# Editing a nanobody against an archaeal prolyl isomerase

The target was an archaeal peptidyl-prolyl cis-trans isomerase, or possibly one domain of it. Enzymes of this class speed rotation about the peptide bond preceding proline.

Target sequence: MSIVERGDTVKIHYVGKLVDESVFDTSMRDVAKEARIYDDSKDYSPFEFIVGSGKAIKGIDEAVIGMKKNEVKEITVPPDKAYGITGEHPMAGKTLVFKIKIIEIYKRYDDVRVPM

Starting nanobody (VHH): QVQLVESGGGLVQAGGSLRLSCAASGFTNFQGVAAWYRQAPGKEREWVAAIYGSRGSTKYADSVKGRFTISRDNAKNTVYLQMNSLKPEDTAVYYCYVLASGEYWGQGTQVTVSA

In silico complex, binder last:
């Protein structure tokens, strides 16, 4: 069973909460409805990203490494691994909690890089 | 489809007050993260105020703390910015922003504060 490595493409389901348990982001339709952040024009589906690309916040990028398909992990993400300790983002300075499930792993294949 | 529409901007003398509104259509009983940004002519867009989740805690940029108040009415899907003791340096286009599994921006409303 493959594990997530840097450079892989992954699909995940997630729930992102503020430390006081307000959900602010999720890939799951029923969770979005329950948290009252549901957008009826959005297609709720697994979030896809290349690990290490900077598409996901740093805390998620790091946490998915070593995970297997269908594995669930809950992480607490400090501000320096989320939206920054300071800065112009509304979530700067906030500690976040994410619950993550690996849905799919697409291994990186590079014609010049093979496992040794 | 989510759309953010700002209103309530205008011309006001220094020391005056304005209340901005942001109507967020496409949500029902919205409780996500909302914020206001502003952009003055020739300057970078800057964050002004935020309101978080169902608890409704708030955060303000130092330049507006004590003068501006962010609030919301979840039943109306509307976010407000009460701006008191306005100064000429508050002159800018003000943008509504929402974070809810994605980022949403309004088109902006002009606030002009004359000396």
């Amino acid at each position: 069973m493959s594990i997530v490595e840097r450079g892989d493409t992954v699909k995940i389901h997630y729930v992102g909460k503020l430390v006081d348990e307000s959900v602010f982001d999720t890939s799951m339709r029923d969770v979005a409805k329950e948290a009252r952040i549901y957008d009826d024009s959005k297609d709720y589906s697994p979030f896809e990203f290349i690990v290490g690309s900077g598409k996901a916040i740093k805390g998620i990028d790091e946490a998915v490494i070593g995970m297997k398909k269908n594995e669930v992990k809950e992480i607490t993400v400090p501000p320096d691994k989320a939206y920054g300790i300071t800065g112009e983002h509304p979530m700067a300075g906030k500690t976040l909690v994410f619950k993550i499930k690996i849905i799919e792993i697409y291994k990186r294949y590079d014609d010049v890089r093979v496992p040794m | 489809q989510v759309q953010l529409v700002e209103s309530g901007g205008g011309l006001v003398q220094a020391g005056g007050s304005l209340r901005l509104s942001c109507a967020a259509s496409g949500f029902t009983n919205f409780q996500g993260v909302a914020a206001w940004y502003r952009q003055a002519p020739g300057k970078e867009r800057e964050w002004v105020a935020a309101i978080y989740g169902s608890r409704g805690s708030t955060k303000y940029a130092d330049s507006v703390k004590g003068r501006f108040t962010i609030s919301r009415d979840n039943a109306k899907n509307t976010v407000y910015l009460q701006m008191n003791s306005l100064k000429p340096e508050d002159t800018a286009v003000y943008y509504c922003y929402v974070l809810a599994s994605g980022e949403y921006w309004g088109q902006g409303t002009q606030v002009t504060v004359s000396a």

Residues are numbered sequentially along each chain, without an antibody numbering scheme. The site was made mostly of loops and spanned three stretches of the target, L18 to T26, R36 to K42 and E88 to K94, mixing hydrophobic and charged side chains. The nanobody met it with its three binding loops (CDR1, CDR2 and CDR3) and part of its framework.

All structures and binding changes here were computed, not measured. A script made each variant from the running best, initially the starting design.

## N29A + K59I + A100L

Binder N29 in CDR1 lay against target R36, K59 in CDR2 hydrogen-bonded to the backbone of target A92, and A100 in CDR3 touched target I37. Predicted binding deteriorated sharply versus the running best, and no reliable pose emerged. Isoleucine cannot donate a side-chain hydrogen bond, and leucine may have crowded target I37, but the effects could not be separated.

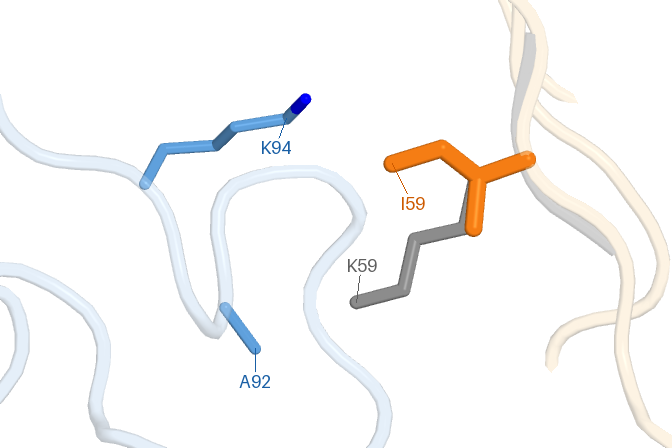
K59I, overlaid on the earlier pose near target A92 and K94, with the old side chain gray, the new one orange and target residues blue. Dashes in these pictures mark polar contacts in a single prediction; the text follows the consensus of the predictions, so the two can differ.

## A50M + Y52M

In CDR2, binder A50 grazed target P90, while Y52 packed against target L18, P90, M91 and K94 and hydrogen-bonded to the P90 backbone. Where these edits were made, predicted affinity fell steeply. The binder could not be placed with confidence. Methionine is hydrophobic but offers neither a flat ring nor a hydroxyl, so it may have been a poor substitute for tyrosine.

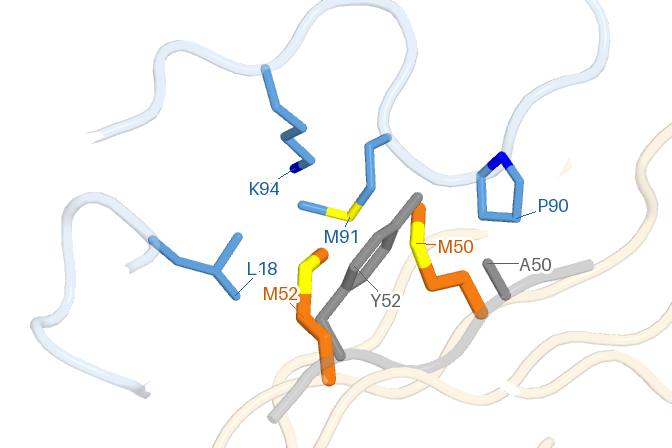
Y52M and A50M beside target L18, P90, M91 and K94.

## L99E + E103Q + Y104R

In CDR3, binder L99 rested on target F24 and M91, E103 brushed target H89, and Y104 hydrogen-bonded to target D39. Modelled binding was greatly diminished by these edits, and the pose was uncertain. Burying a carboxylate against phenylalanine and methionine is costly, making L99E a plausible culprit.

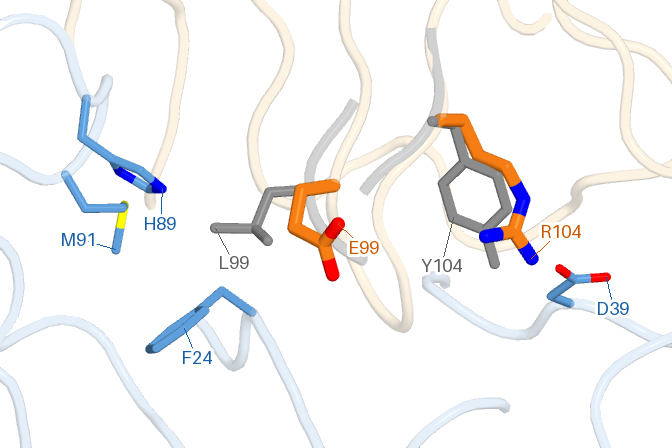
L99E and Y104R, overlaid on the earlier pose with target F24, D39, H89 and M91.

## G26S + F27Q + Y104N

Binder G26 in CDR1 skirted target Y38 to D40, F27 packed against target I37, Y38 and D39, and Y104 bonded to that same aspartate. The prediction for this variant was much poorer binding, with no convincing pose. Two aromatic rings had become smaller amides, which probably covered this patch less well.

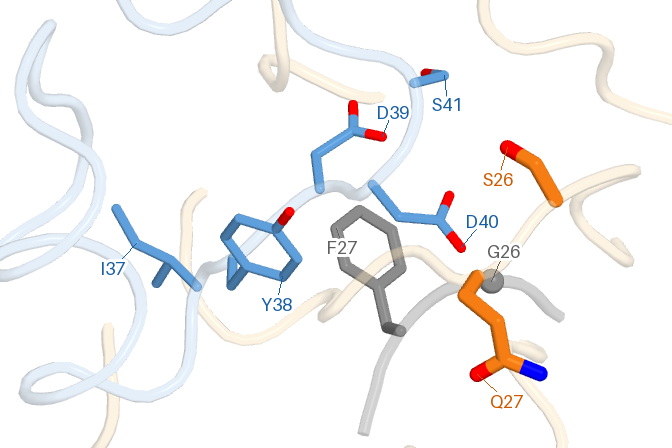
F27Q and G26S beside target I37 through S41.

## G53N + Y97E + E103D

Binder G53 in CDR2 and E103 had only glancing contacts, with target S22 and H89 respectively, whereas Y97 in CDR3 packed on target P90. These edits were predicted to weaken binding greatly, and the complex was left unresolved. Aromatic rings stack well on proline, an interaction that glutamate would be unlikely to replace.

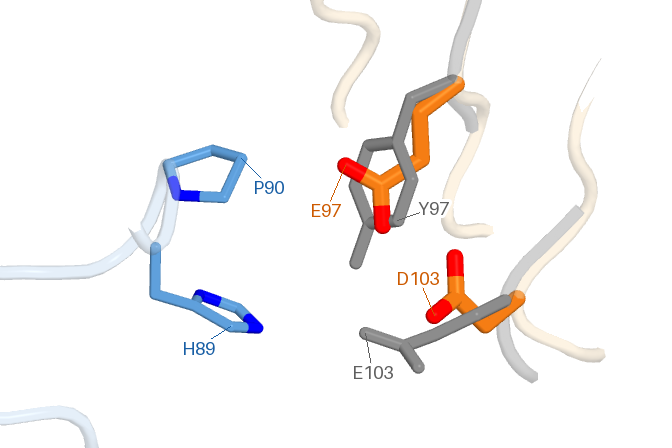
Y97E and E103D, overlaid on the earlier pose with target H89 and P90.

## Y52F + Y104K

Both binder tyrosines made hydrogen bonds, Y52 to the backbone of target P90 and Y104 to target D39. With these edits, predicted binding came out weaker than for the running best. No dependable pose was found. Phenylalanine kept the ring but lacked the hydroxyl, suggesting that the bond mattered, although the lysine could equally have been responsible.

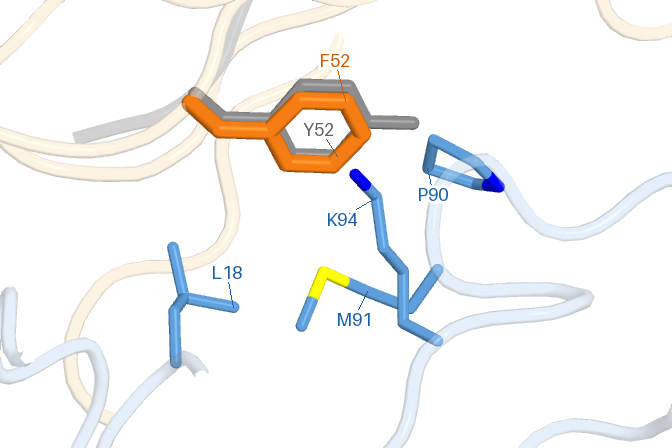
Y52F among target L18, P90, M91 and K94.

## Q31K + R55Q

Binder Q31 in CDR1 lay against target R36 and shared a backbone hydrogen bond with it, while R55 in CDR2 touched target D20. Computed binding deteriorated, and the binder's placement was doubtful. The edits put a positive charge near an arginine and removed one near an aspartate, either of which could have been unfavorable.

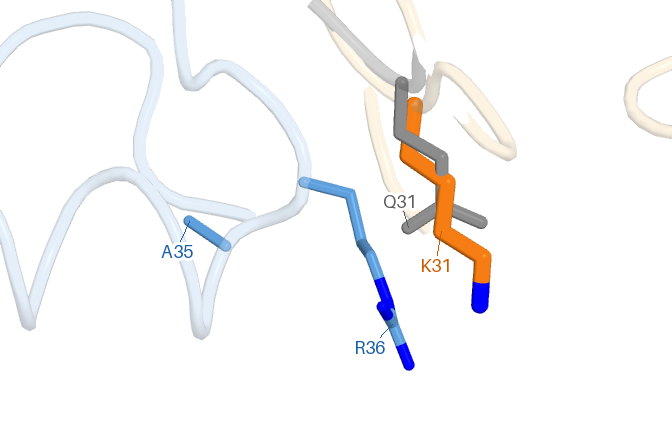
Q31K beside target A35 and R36.

## F27R + N29S + Y104G

Binder F27 covered target I37 to D39, N29 touched target R36, and Y104 bonded to target D39. Here predicted affinity dropped sharply, leaving no trustworthy pose. Arginine might seem suited to the nearby aspartates, but any attraction apparently failed to offset the loss of two rings and the shortening of N29.

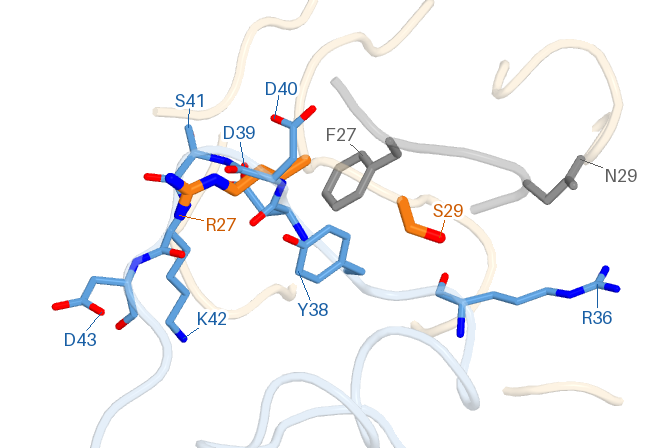
F27R and N29S, overlaid on the earlier pose with target R36 and Y38 through D43.

## G32L + R55G

Binder G32 in CDR1 lightly touched target R36 and I37, and R55 lay against target D20. Expected binding was strongly diminished by the pair, and no firm pose resulted. Glycine fits tight spaces and permits unusual backbone angles, so leucine may have distorted CDR1. The part played by R55G was unknown.

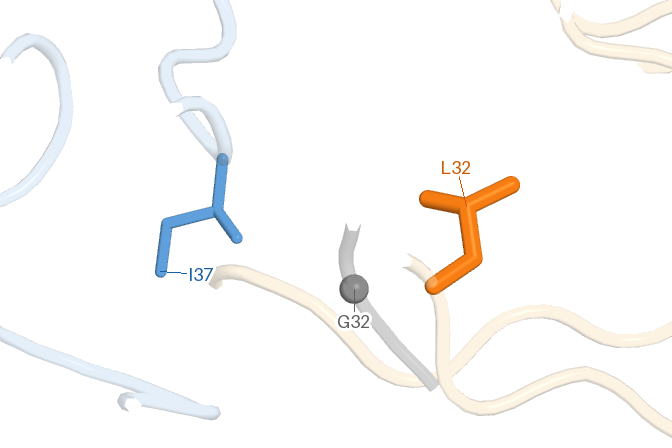
G32L next to target I37.

## Q31W + Y52W + Y104D

Binder Q31 contacted target R36, Y52 sat among target L18, P90, M91 and K94, and Y104 bonded to target D39. The computed result was a large loss of binding, without a credible pose. The tryptophans may have been too bulky, and the new aspartate could have repelled target D39.

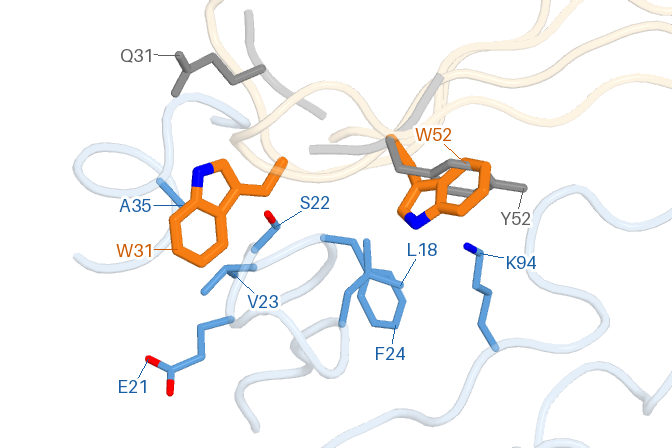
Q31W and Y52W, overlaid on the earlier pose with target L18, E21 through F24, A35 and K94.

## F27N + N29D + G32W

These three CDR1 positions of the binder faced target R36 to D39, with F27 and N29 packing there and G32 making slight contact. The edits were predicted to weaken binding severely, and the pose could not be settled. Aspartate could in principle pair with target R36, but losing a ring and forcing tryptophan into a glycine position probably outweighed any benefit.

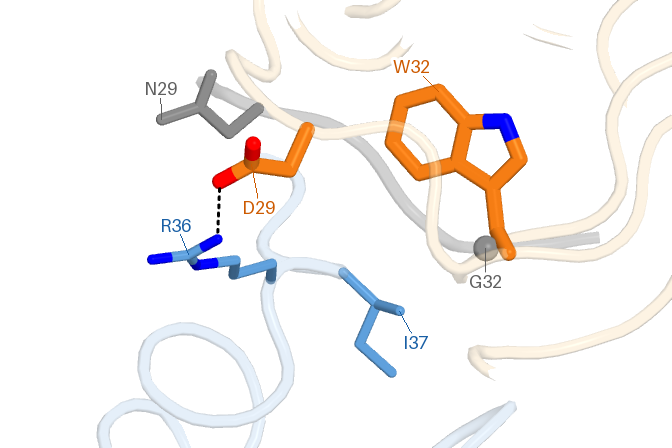
G32W and N29D beside target R36 and I37.

## G32N + Y52L + R55G

Binder G32 bordered target R36 and I37, Y52 packed around target P90 and bonded to its backbone, and R55 met target D20. Modelled binding came out far weaker than for the running best, with no clear pose. Leucine could not reproduce the tyrosine's hydrogen bond, and even asparagine may have been too large at position 32.

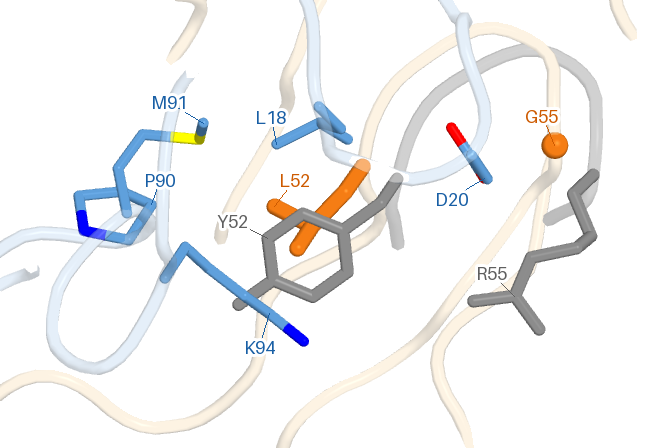
Y52L and R55G with target L18, D20, P90, M91 and K94.

## K59S + L99F

Binder K59 bonded to the backbone of target A92, and L99 packed on target F24 and M91. Predicted binding improved, and this variant became the running best.

Binder S59 made no consistent contact. F99 packed on target F24 and H89, and framework Y37 gained packing against target E88. A phenyl ring between two aromatic side chains was the likelier source of the gain, though neither edit was tested alone. The bond to target A92 appeared dispensable in this setting.

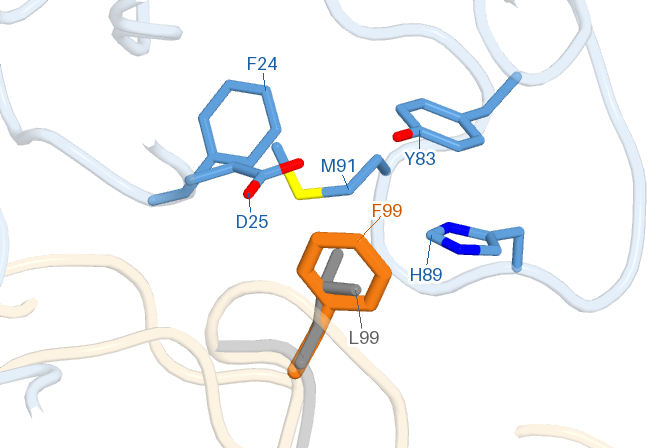
L99F among target F24, D25, Y83, H89 and M91.

## Y52L + F99W + S101N

Binder Y52 still bonded to the backbone of target P90, and F99 lay against target F24 and H89. S101 in CDR3 hydrogen-bonded to target D25, the backbone of target T26 and, through its own backbone, target K42. Where these three were changed, predicted affinity plunged, and no pose was well supported. Tryptophan and asparagine may have overfilled closely fitted positions, while leucine again removed the tyrosine's hydroxyl.

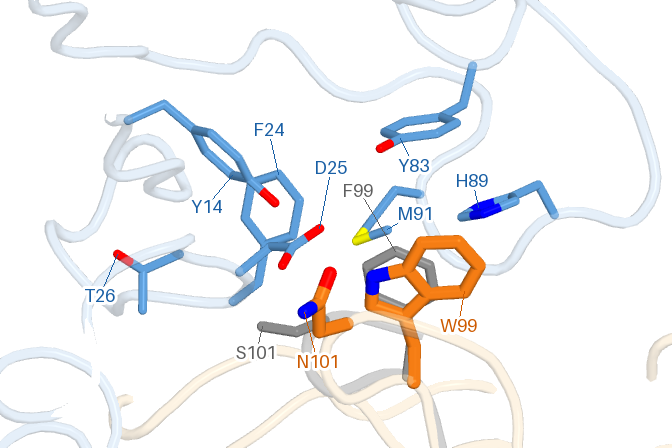
S101N and F99W with target Y14, F24, D25, T26, Y83, H89 and M91.

## G26W + R55G + S59K

Binder G26 only grazed target Y38, R55 packed on target D20, and S59 had no regular partner. Modelled binding was enhanced by these edits. The variant became the running best, keeping F99 and restoring the original K59.

Binder W26 packed on target I37 and hydrogen-bonded to the backbone of target Y38, while G55 and K59 made only faint contacts. CDR1 also changed its grip. Binder T28 gained a backbone hydrogen bond to target R36, F30 met target I37, and Q31 left target R36 for S22, while F27 lost contact with target Y38.

Tryptophan, with a broad ring and a hydrogen-bond donor, plausibly drove the gain, although it was not isolated. R55G had appeared in two poorer variants and was evidently tolerable in this combination.

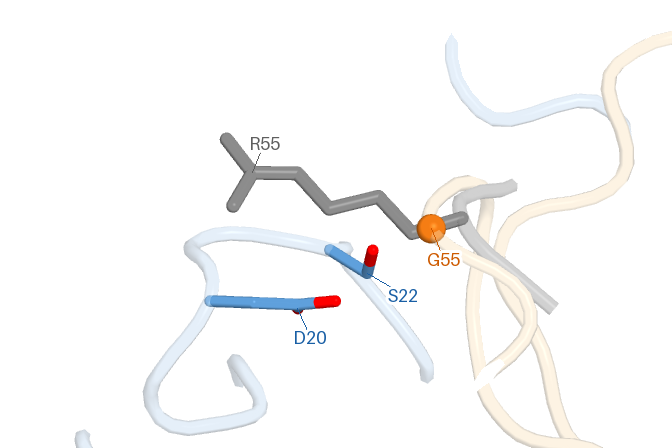
R55G near target D20 and S22.

## Y52K + S54T

In the running best, binder Y52 bonded to the backbone of target P90 and packed on target K94, while S54 in CDR2 hydrogen-bonded to target S22 through both backbone and side chain. The predicted outcome was a steep decline in binding, with the pose in doubt. Lysine could have been repelled by target K94, and threonine's extra methyl may have disturbed the serine pairing.

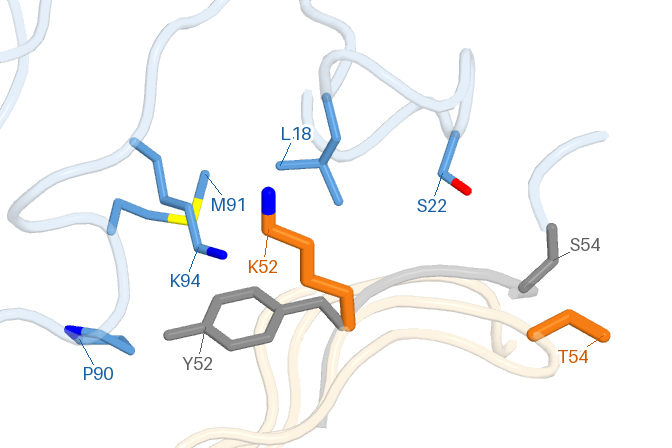
Y52K and S54T, overlaid on the earlier pose with target L18, S22, P90, M91 and K94.

## F30D + V33Y

In CDR1, binder F30 packed on target I37 and V33 on target M91. The edits were predicted to weaken binding greatly, and no reliable complex formed in the model. Both hydrophobic contacts were probably compromised, one by charge and the other by bulk.

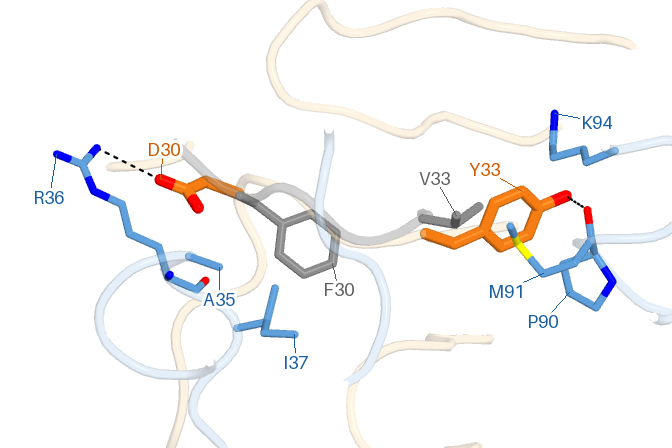
V33Y and F30D with target A35, R36, I37, P90, M91 and K94.

## G32N + S54P + G102A

Binder G32 lay just within reach of target V23, F24 and I37, S54 bonded to target S22, and G102 in CDR3 had no lasting contact. Predicted binding came out far below the running best, and placement was uncertain. Proline lacks both serine's hydroxyl and its backbone NH, and replacing two glycines may also have strained the loops.

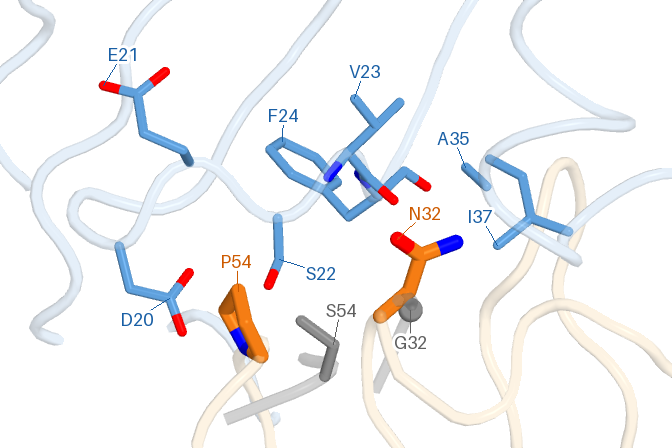
S54P and G32N, overlaid on the earlier pose with target D20 through F24, A35 and I37.

## W26L + T28N + G55L

Binder W26 engaged target I37 and Y38, the backbone of T28 bonded to target R36, and G55 skimmed target D20 and S22. Computed binding deteriorated versus the running best.

The nanobody adopted a different pose. Binder L26 and N28 only brushed target K55, while binder L55 packed on target D25, I37 and Y44 and made backbone hydrogen bonds to target D25 and K42. Losing the tryptophan may have loosened the original arrangement, and the new contacts apparently did not compensate.

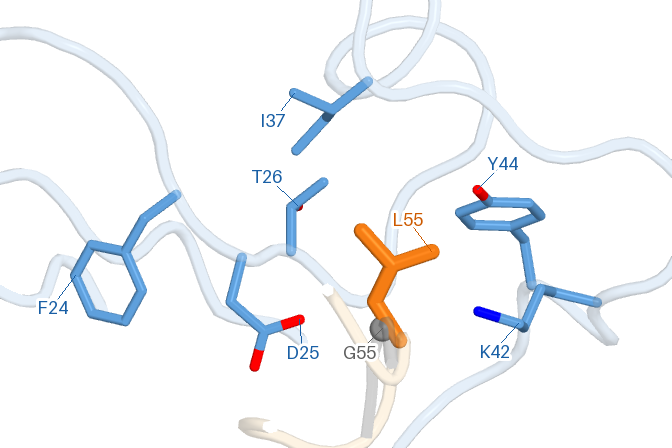
G55L, with the old binder overlaid on the new pose beside target F24, D25, T26, I37, K42 and Y44.

## The resulting design

The best design overall carried G26W + R55G + L99F. Its predicted binding was far better than that of the starting nanobody, with moderate confidence in the interface.

Final sequence: QVQLVESGGGLVQAGGSLRLSCAASWFTNFQGVAAWYRQAPGKEREWVAAIYGSGGSTKYADSVKGRFTISRDNAKNTVYLQMNSLKPEDTAVYYCYVFASGEYWGQGTQVTVSA

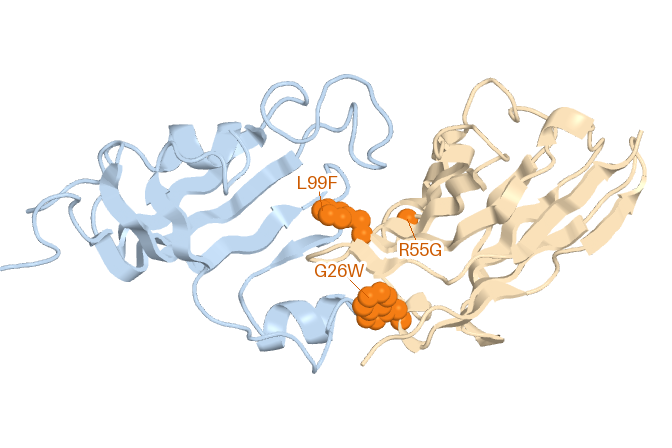
The final complex, with the target pale blue, the binder pale orange and side chains that differ from the start as orange spheres.

## What the predictions favor at this site

Every variant combined edits, so preferences at single positions remain inferences. The predictions favored aromatic side chains on the target's hydrophobic patches. In the final model, binder F99 lay among target F24, Y83, H89 and M91, W26 and F30 covered target I37, and Y97 rested on target P90. The small binder residues V33 and A100 completed the packing against target M91 and I37, respectively.

Hydroxyl-bearing side chains supplied much of the polar interface. Binder Y52 bonded to the backbone of target P90, Y104 to target D39, framework Y37 to the backbone of target E88, S54 to target S22, and S101 to target D25 and T26. Every variant replacing Y52 or Y104 fared worse, including those that offered target D39 a positive charge.

The predictions argued against charges at binder positions 30, 97 and 99, against enlarging G32 or V33, and against trading F27 for a polar residue. The starting contacts of binder R55 and K59 appeared expendable. Overall, they favored well-fitted rings on the hydrophobic patches, tyrosines and serines at the hydrogen-bonding positions, and small residues where the loops ran close to the target.